The target is a protein from Methanosarcina annotated as a transcription regulator with a PadR N-terminal domain; the chain used here may be only one domain of it. PadR-type regulators are typically DNA-binding proteins that control gene expression.

Target sequence: MHSRHESITRDSDFETQKESDIENLVKKHLGVIVLSILKTQPMCGQDIVKEIFRQYQVLISQSSVYQILYTLKEKNILEANNIKGDMRSKVYVPTNQGNEIIYSILDEFVSSMEYLLITLKEDRNYKRRR

The binder is a 69-residue minibinder whose two long helices lie against the target.

Starting binder sequence: NRLLTALFHKAFIKFSEFLEAIEEALEEEEEEDDDDEEELEEELEEAGDEFEEALEAFKKEYKKDKEQS

The two are predicted to dock like this:
């Protein structure tokens, strides 16, 4: 709840801060999450939203997912195929070029997570030795 | 590869928990509560160990999947 009522909203900010940590992380890394899902199974945007909610308990707007899909399609990482009998729904799948790029994106994300872990462990070990 | 996706999800969840533990430890420093500081440091270490374990499991399966492609 993003209210502009300052006197009461301070308590709401406290409550939403706890609930929004995973939400903010998912939104920040939405692209890699979408790619990880589509690497396993082709899906339409609506099904991707549902899968993200199933896995992360985070509700992402369809427009946010569509913007990711549009960008990835423009970069030739994904292609879209129409579903027979539903011209408004498209199923997204990695292209051949996209599969190589998806691995590179996953490598970069994993390296970033590993770098943070290593850096914080070195900082804690440094503190313990002092 | 369904195992790969499941391991990515687990690593992502543990990463989120690790980041949350970091934020809590940083907020505690502002409040100057010594008892909470010790508990938060233990929780941070545990979250880091769990994240490392999940990340290593994902990396192992990821390498297998990449070599088979």
């Amino acid at each position: 709840m993003h209210s502009r009522h300052e006197s009461i909203t301070r308590d709401s900010d406290f409550e939403t801060q706890k609930e929004s940590d995973i939400e903010n992380l998912v939104k920040k890394h939405l692209g890699v999450i979408v790619l990880s899902i589509l690497k396993t199974q082709p899906m339409c945007g609506q099904d991707i939203v549902k899968e993200i909610f199933r896995q992360y308990q985070v509700l992402i707007s369809q427009s946010s997912v569509y913007q990711i899909l549009y960008t990835l399609k423009e970069k030739n990482i994904l292609e879209a195929n129409n579903i027979k009998g539903d011209m408004r729904s498209k199923v997204y799948v990695p292209t051949n070029q996209g599969n190589e790029i998806i691995y590179s994106i996953l490598d970069e994300f994993v390296s970033s997570m590993e770098y943070l872990l290593i850096t914080l462990k070195e900082d804690r070990n440094y503190k313990r030795r002092r | 590869n369904r195992l790969l996706t499941a391991l990515f999800h687990k690593a992502f969840i543990k990463f989120s928990e690790f980041l949350e533990a970091i934020e809590e430890a940083l907020e505690e420093e502002e409040e100057e509560d010594d008892d909470d500081e010790e508990e938060l440091e233990e929780e941070l270490e545990e979250a880091g160990d769990e994240f490392e374990e999940a990340l290593e499991a994902f990396k192992k399966e990821y390498k297998k999947d990449k070599e088979q492609s």

The site on the target is mostly helical. One stretch, from Asp21 to Thr40, offers a greasy face that includes Leu25, Val26, Val32 and Ile33, with Gln55 and Tyr56 beside it. A second, from Glu100 to Arg128, adds Tyr103, Leu106, Phe109, Val110, Met113, Leu117 and Leu120. Charged residues surround these surfaces: Lys39, Lys121, Arg124 and Lys127 are basic, while Asp21, Glu100, Asp107 and Glu114 are acidic. In the starting model, binder residues Phe8, Phe12, Phe15 and Phe51 fill much of the greasy area, and Glu52 and Lys59 form salt bridges with target Lys121 and Glu114.

The interfaces are model-generated and the effects on binding are predicted by scoring them, so structures and outcomes alike are computed, not measured. Each mutant is compared with the current lead, which at first is the starting binder.

In the presence of Ala11→Gln, binding to the target is predicted to be greatly diminished, and the lead stays as it is. Ala11 sits in the binder's first helix, where its small side chain only just reaches target Met113. The mutant has no reliably predicted placement, so the contacts of Gln11 cannot be read. A likely reason is size: glutamine is much bulkier than alanine, and polar as well.

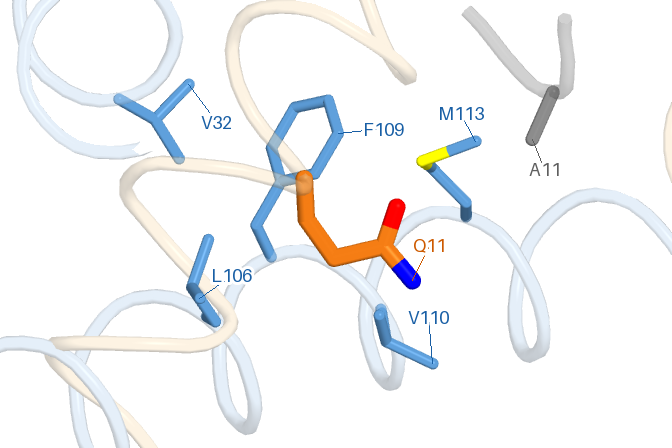
Ala11→Gln, laid onto the earlier pose, near target Val32, Leu106, Phe109, Val110 and Met113; the old side chain is gray, the new one orange and the target blue. These views use one predicted model apiece and draw its polar contacts as dashes; only those that persist from model to model count as bonds in the text.

With Lys66→Arg in place, the binder is predicted to outbind the current lead, and the mutation is carried forward. Lys66, near the end of the second helix, rests against target Tyr103 without a salt bridge. Arg66 keeps that contact and adds salt bridges with target Glu100 and Asp107. The gain plausibly comes from pairing a positive side chain with two acidic neighbors.

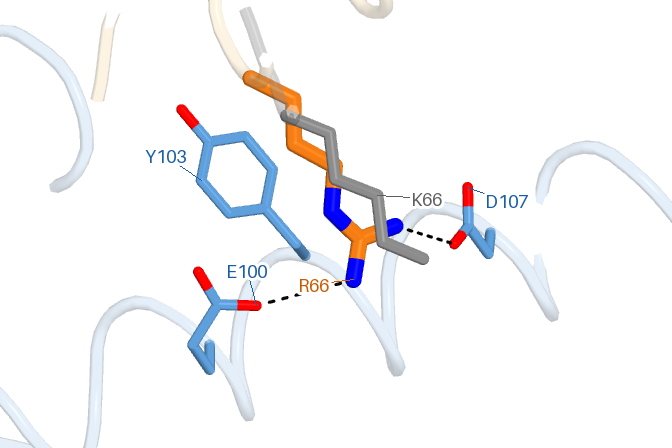
Lys66→Arg beside target Glu100, Tyr103 and Asp107.

The predicted effect of Phe51→His on binding, judged against the current lead, is a large reduction, so Phe51 is retained. In the lead, this second-helix phenylalanine lies against target Met113 and Leu117. No dependable pose emerges for the histidine mutant, which leaves its new contacts unknown. Histidine is more polar than phenylalanine, which probably suits these two greasy partners poorly.

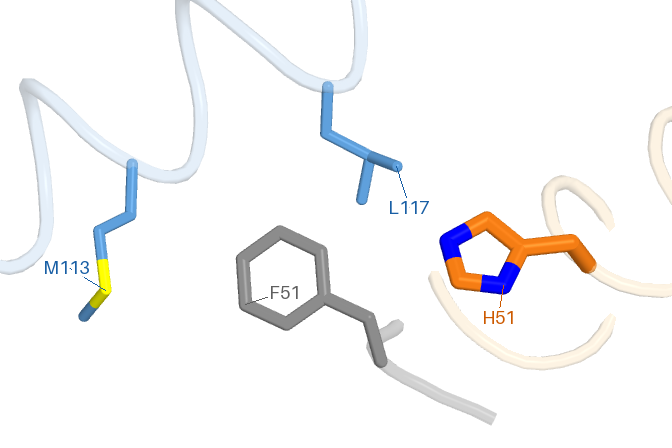
Phe51→His, laid onto the earlier pose, near target Met113 and Leu117.

Following Arg66→Met, the binder–target complex shows impaired predicted binding, and the lead keeps Arg66. Met66 still touches target Tyr103, but the salt bridges with Glu100 and Asp107 disappear. Elsewhere, binder Phe8 gains contact with target Leu106. Since methionine carries no charge, the loss of the two ion pairs is the likeliest reason for the decline.

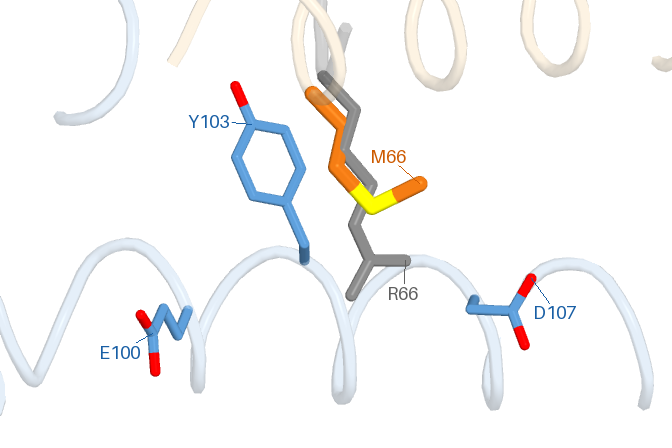
Arg66→Met beside target Glu100, Tyr103 and Asp107.

It is through Glu24→Gln that the binder is modified, and its predicted affinity for the target holds steady; the mutation is not adopted. Residue 24 lies in the first helix and has no lasting contact with the target either before or after the change. Removing a negative charge here therefore seems to matter little.

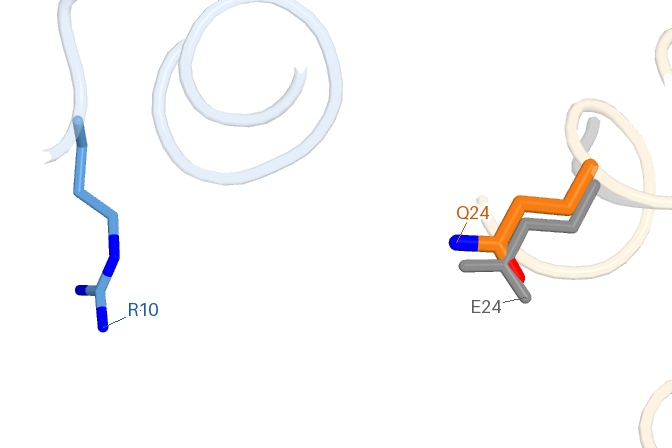
Glu24→Gln, with target Arg10 drawn nearby.

Entry note: the Glu20→Val variant of this binder is predicted to bind the target about as tightly as the current lead, which remains in place. Glu20, in the first helix, lies close to target Asp21, which has the same charge. Val20 removes that clash of charges and touches both Lys18 and Asp21. Other contacts shift too: binder His9 trades its hydrogen bond with the backbone of target Gln55 for one with Tyr56, and the backbone of binder Asp65 loses its hydrogen bond with Tyr103. These changes may offset one another.

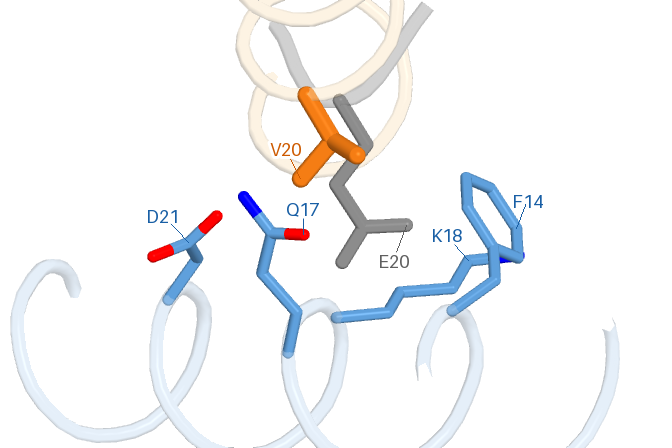
Glu20→Val near target Phe14, Gln17, Lys18 and Asp21.

In the presence of Leu19→Val, binding to the target is predicted to be diminished, and Leu19 stays. In the lead, this first-helix leucine rests against target Leu25. Val19 makes no steady contact with the target. Valine is greasy too, but shorter, so the likely cause is lost reach rather than a change in polarity.

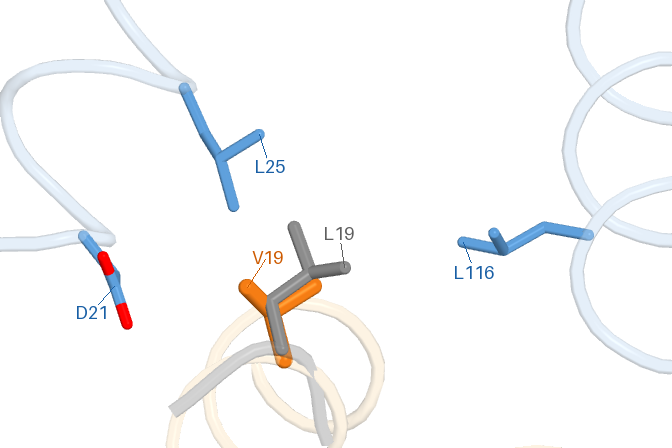
Leu19→Val near target Asp21, Leu25 and Leu116.

With Glu52→Gln in place, the binder is predicted to match the current lead, and the mutation is not carried forward. Glu52, in the second helix, touches target Leu117 and forms a salt bridge with Lys121. Gln52 keeps the first contact but, being uncharged, loses the second. Elsewhere, binder Glu29 gains a salt bridge with target Arg124, while Arg66 loses its bridge with Asp107. The lost pairing with Lys121 is evidently not decisive in the prediction.

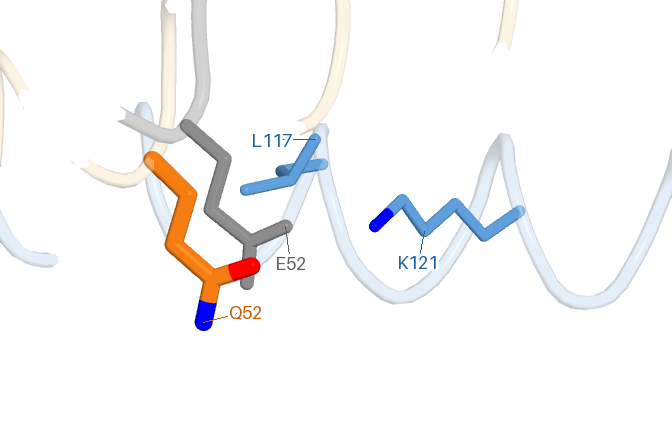
Glu52→Gln beside target Leu117 and Lys121.

The predicted effect of Asp49→Glu on binding, judged against the current lead, is neutral, and Asp49 is kept. This second-helix aspartate forms a salt bridge with target Lys121. Glu49 has the same charge on a longer side chain, yet shows no steady contact with the target. The unchanged prediction suggests that this salt bridge contributes little.

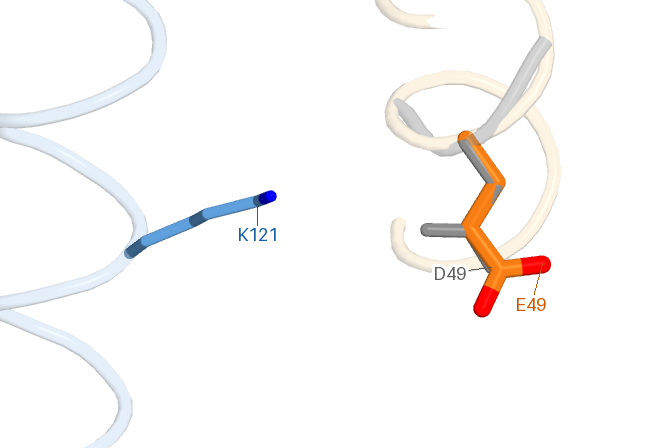
Asp49→Glu near target Lys121.

Following Asp49→Pro and Phe51→Met together, the binder–target complex shows impaired predicted binding, and neither mutation is kept. Pro49 loses the salt bridge with target Lys121, whereas Met51 still reaches Met113 and Leu117. At the other helix, Phe8 exchanges contact with Ile33 for contacts with Leu106 and Val110. Proline fits poorly within helices and may be part of the problem, but the pair is not separated, so the blame cannot be assigned.

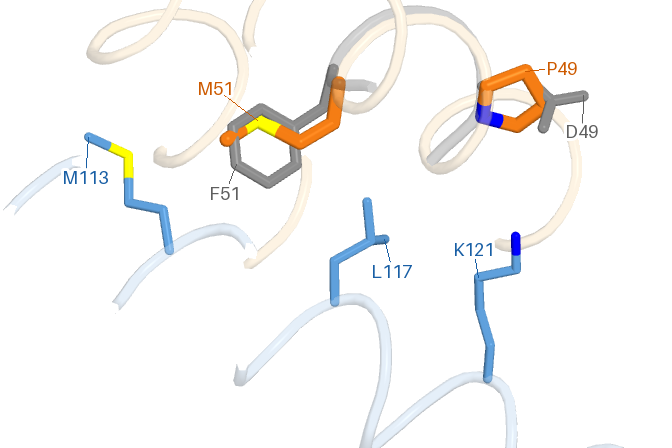
Asp49→Pro and Phe51→Met near target Met113, Leu117 and Lys121.

It is through Asp65→Glu that the binder is modified, and its predicted affinity for the target falls sharply; Asp65 remains in the lead. Near the end of the second helix, Asp65 forms a salt bridge with target Lys39 and hydrogen bonds with Tyr103 through both its side chain and its backbone. Glu65 keeps only the side-chain hydrogen bond, along with contact against the Tyr103 ring. Arg66 also loses its salt bridge with Asp107. Charge is unchanged, so the extra length of glutamate is the probable source of the trouble.

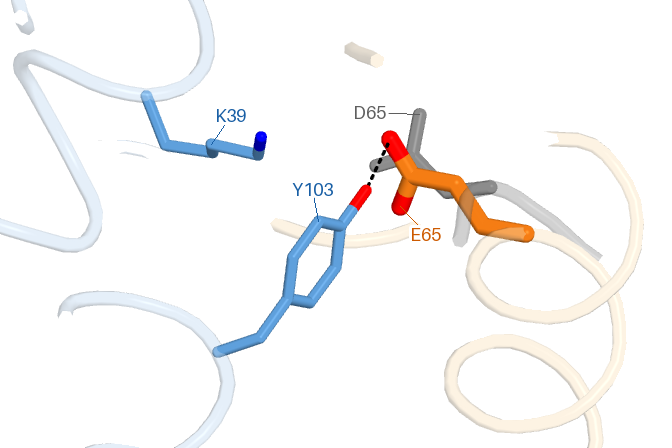
Asp65→Glu beside target Lys39 and Tyr103.

Entry note: the Phe12→Tyr variant of this binder is predicted to bind the target much less tightly than the current lead, which is unchanged. Phe12 is central to the first helix's contacts, meeting target Ile22, Leu25, Val26, His29, Ile33, Tyr56 and Phe109. The mutant cannot be placed with confidence, so its contacts are unknown. Tyrosine keeps the aromatic ring but adds a polar hydroxyl, which is probably unwelcome among so many greasy neighbors.

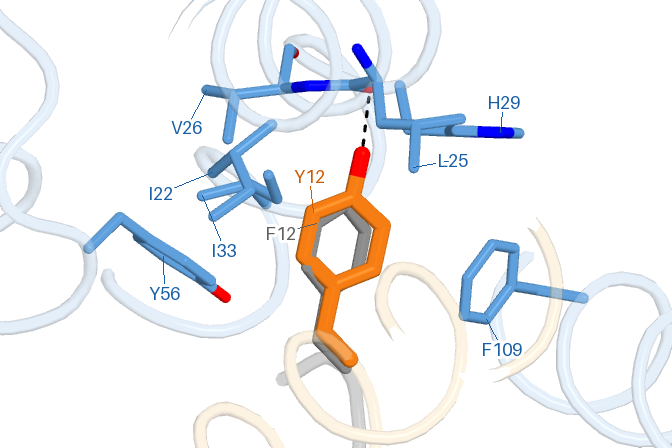
Phe12→Tyr among target Ile22, Leu25, Val26, His29, Ile33, Tyr56 and Phe109.

In the presence of Thr5→Asn, binding to the target is predicted to be greatly enhanced, and the mutation joins the lead. Thr5, near the start of the first helix, hydrogen-bonds with the backbone of target Ser36 and with Thr40. Asn5 instead hydrogen-bonds with the side chains of Ser36 and Gln55 while resting against Ser36 and Thr40. The backbone of binder Asn1 also gains a hydrogen bond with that of Lys39. Asparagine's polar amide plausibly suits this polar corner better than threonine's hydroxyl.

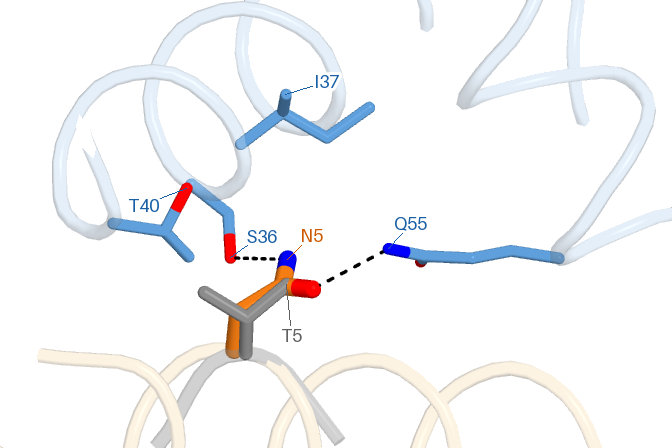
Thr5→Asn among target Ser36, Ile37, Thr40 and Gln55.

With Phe18→Thr and Tyr62→Leu in place together, the binder is predicted to outbind the current lead, and both mutations are carried forward. Phe18, in the first helix, touches target Leu117 and Leu120; Thr18 makes only slight contact with Leu116 and Leu120. In the second helix, Tyr62 meets Leu106, Asp107 and Val110 and hydrogen-bonds with Asp107, whereas Leu62 rests against Tyr103 and Leu106. Binder Leu19 gains contact with target Leu116. The contacts at the two mutated positions do not explain the gain, and neither mutation can be credited alone.

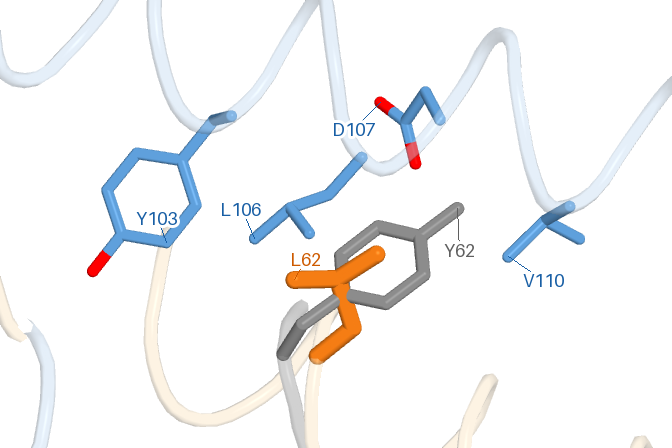
Tyr62→Leu, one of the two mutations, near target Tyr103, Leu106, Asp107 and Val110.

The predicted effect of Phe51→Leu on binding, judged against the current lead, is neutral, and Phe51 stays. Leu51 keeps contact with target Leu117 but loses Met113. Elsewhere, binder Phe58 gains Leu106 and Leu55 loses Glu114. Leucine is smaller than phenylalanine but still greasy, which may be why the change is tolerated.

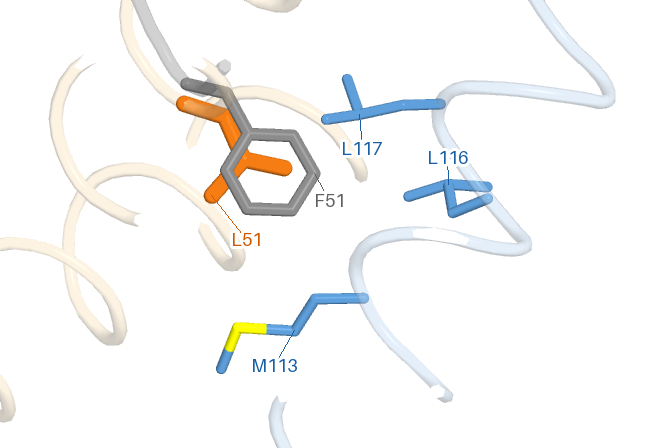
Phe51→Leu near target Met113, Leu116 and Leu117.

Following His9→Lys and Ile22→Leu together, the binder–target complex shows unchanged predicted binding, and the lead is not altered. Lys9 still lies against target Gln55 and Tyr56 but loses the hydrogen bond with the backbone of Gln55. Leu22 keeps the contact that Ile22 makes with Leu120, as expected for two greasy side chains of similar size. The pair is neutral as a whole; separate effects could be hidden.

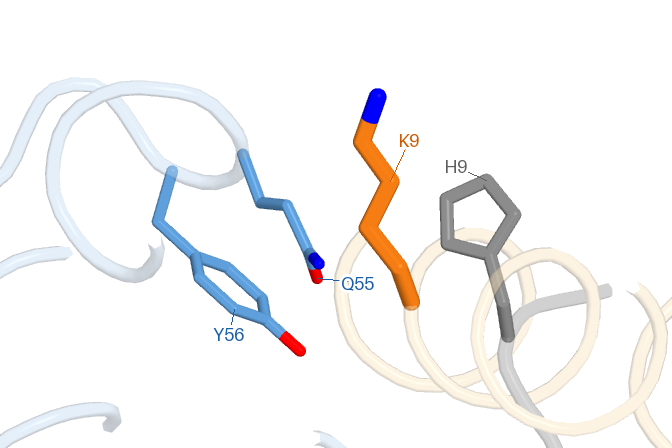
His9→Lys, one of the two mutations, near target Gln55 and Tyr56.

The overall best design is thus the lead carrying Thr5→Asn, Phe18→Thr, Tyr62→Leu and Lys66→Arg. It is predicted to bind far better than the starting binder, through a confidently modelled interface.

Final binder sequence: NRLLNALFHKAFIKFSETLEAIEEALEEEEEEDDDDEEELEEELEEAGDEFEEALEAFKKELKKDREQS

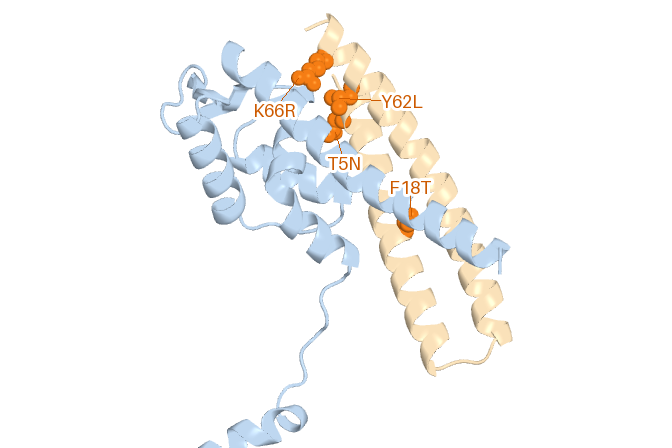
The whole final complex, with the target in pale blue, the binder in pale orange and the side chains that differ from the start as orange spheres.

For this target, the predictions favor a greasy core with polar and charged contacts placed precisely around it. In the first helix, they favor phenylalanine at position 12, without tyrosine's hydroxyl; leucine rather than valine at 19, to reach target Leu25; and small alanine rather than glutamine at 11. In the second helix, position 51 calls for a greasy side chain: phenylalanine and leucine score alike, while histidine does much worse. Methionine there remains unresolved, having been tried only alongside Pro49.

Around that core, the chemistry is more specific. Asparagine at position 5 suits the polar corner formed by target Ser36, Thr40 and Gln55. Arginine at 66 pairs with Glu100 and Asp107, and is preferred to both lysine and methionine. Aspartate at 65 serves Lys39 and Tyr103 where the longer glutamate does not. Threonine at 18 and leucine at 62 are favored only as a pair.

Not every charged contact matters equally. Losing the salt bridge with Lys121 from position 49 or 52 is tolerated when the replacement is glutamate or glutamine, respectively, and relieving the like charges at position 20 brings no gain. The predictions thus advise against polar groups in the greasy core, against side chains of the wrong length at 19 and 65, and against giving up the positive charge at 66.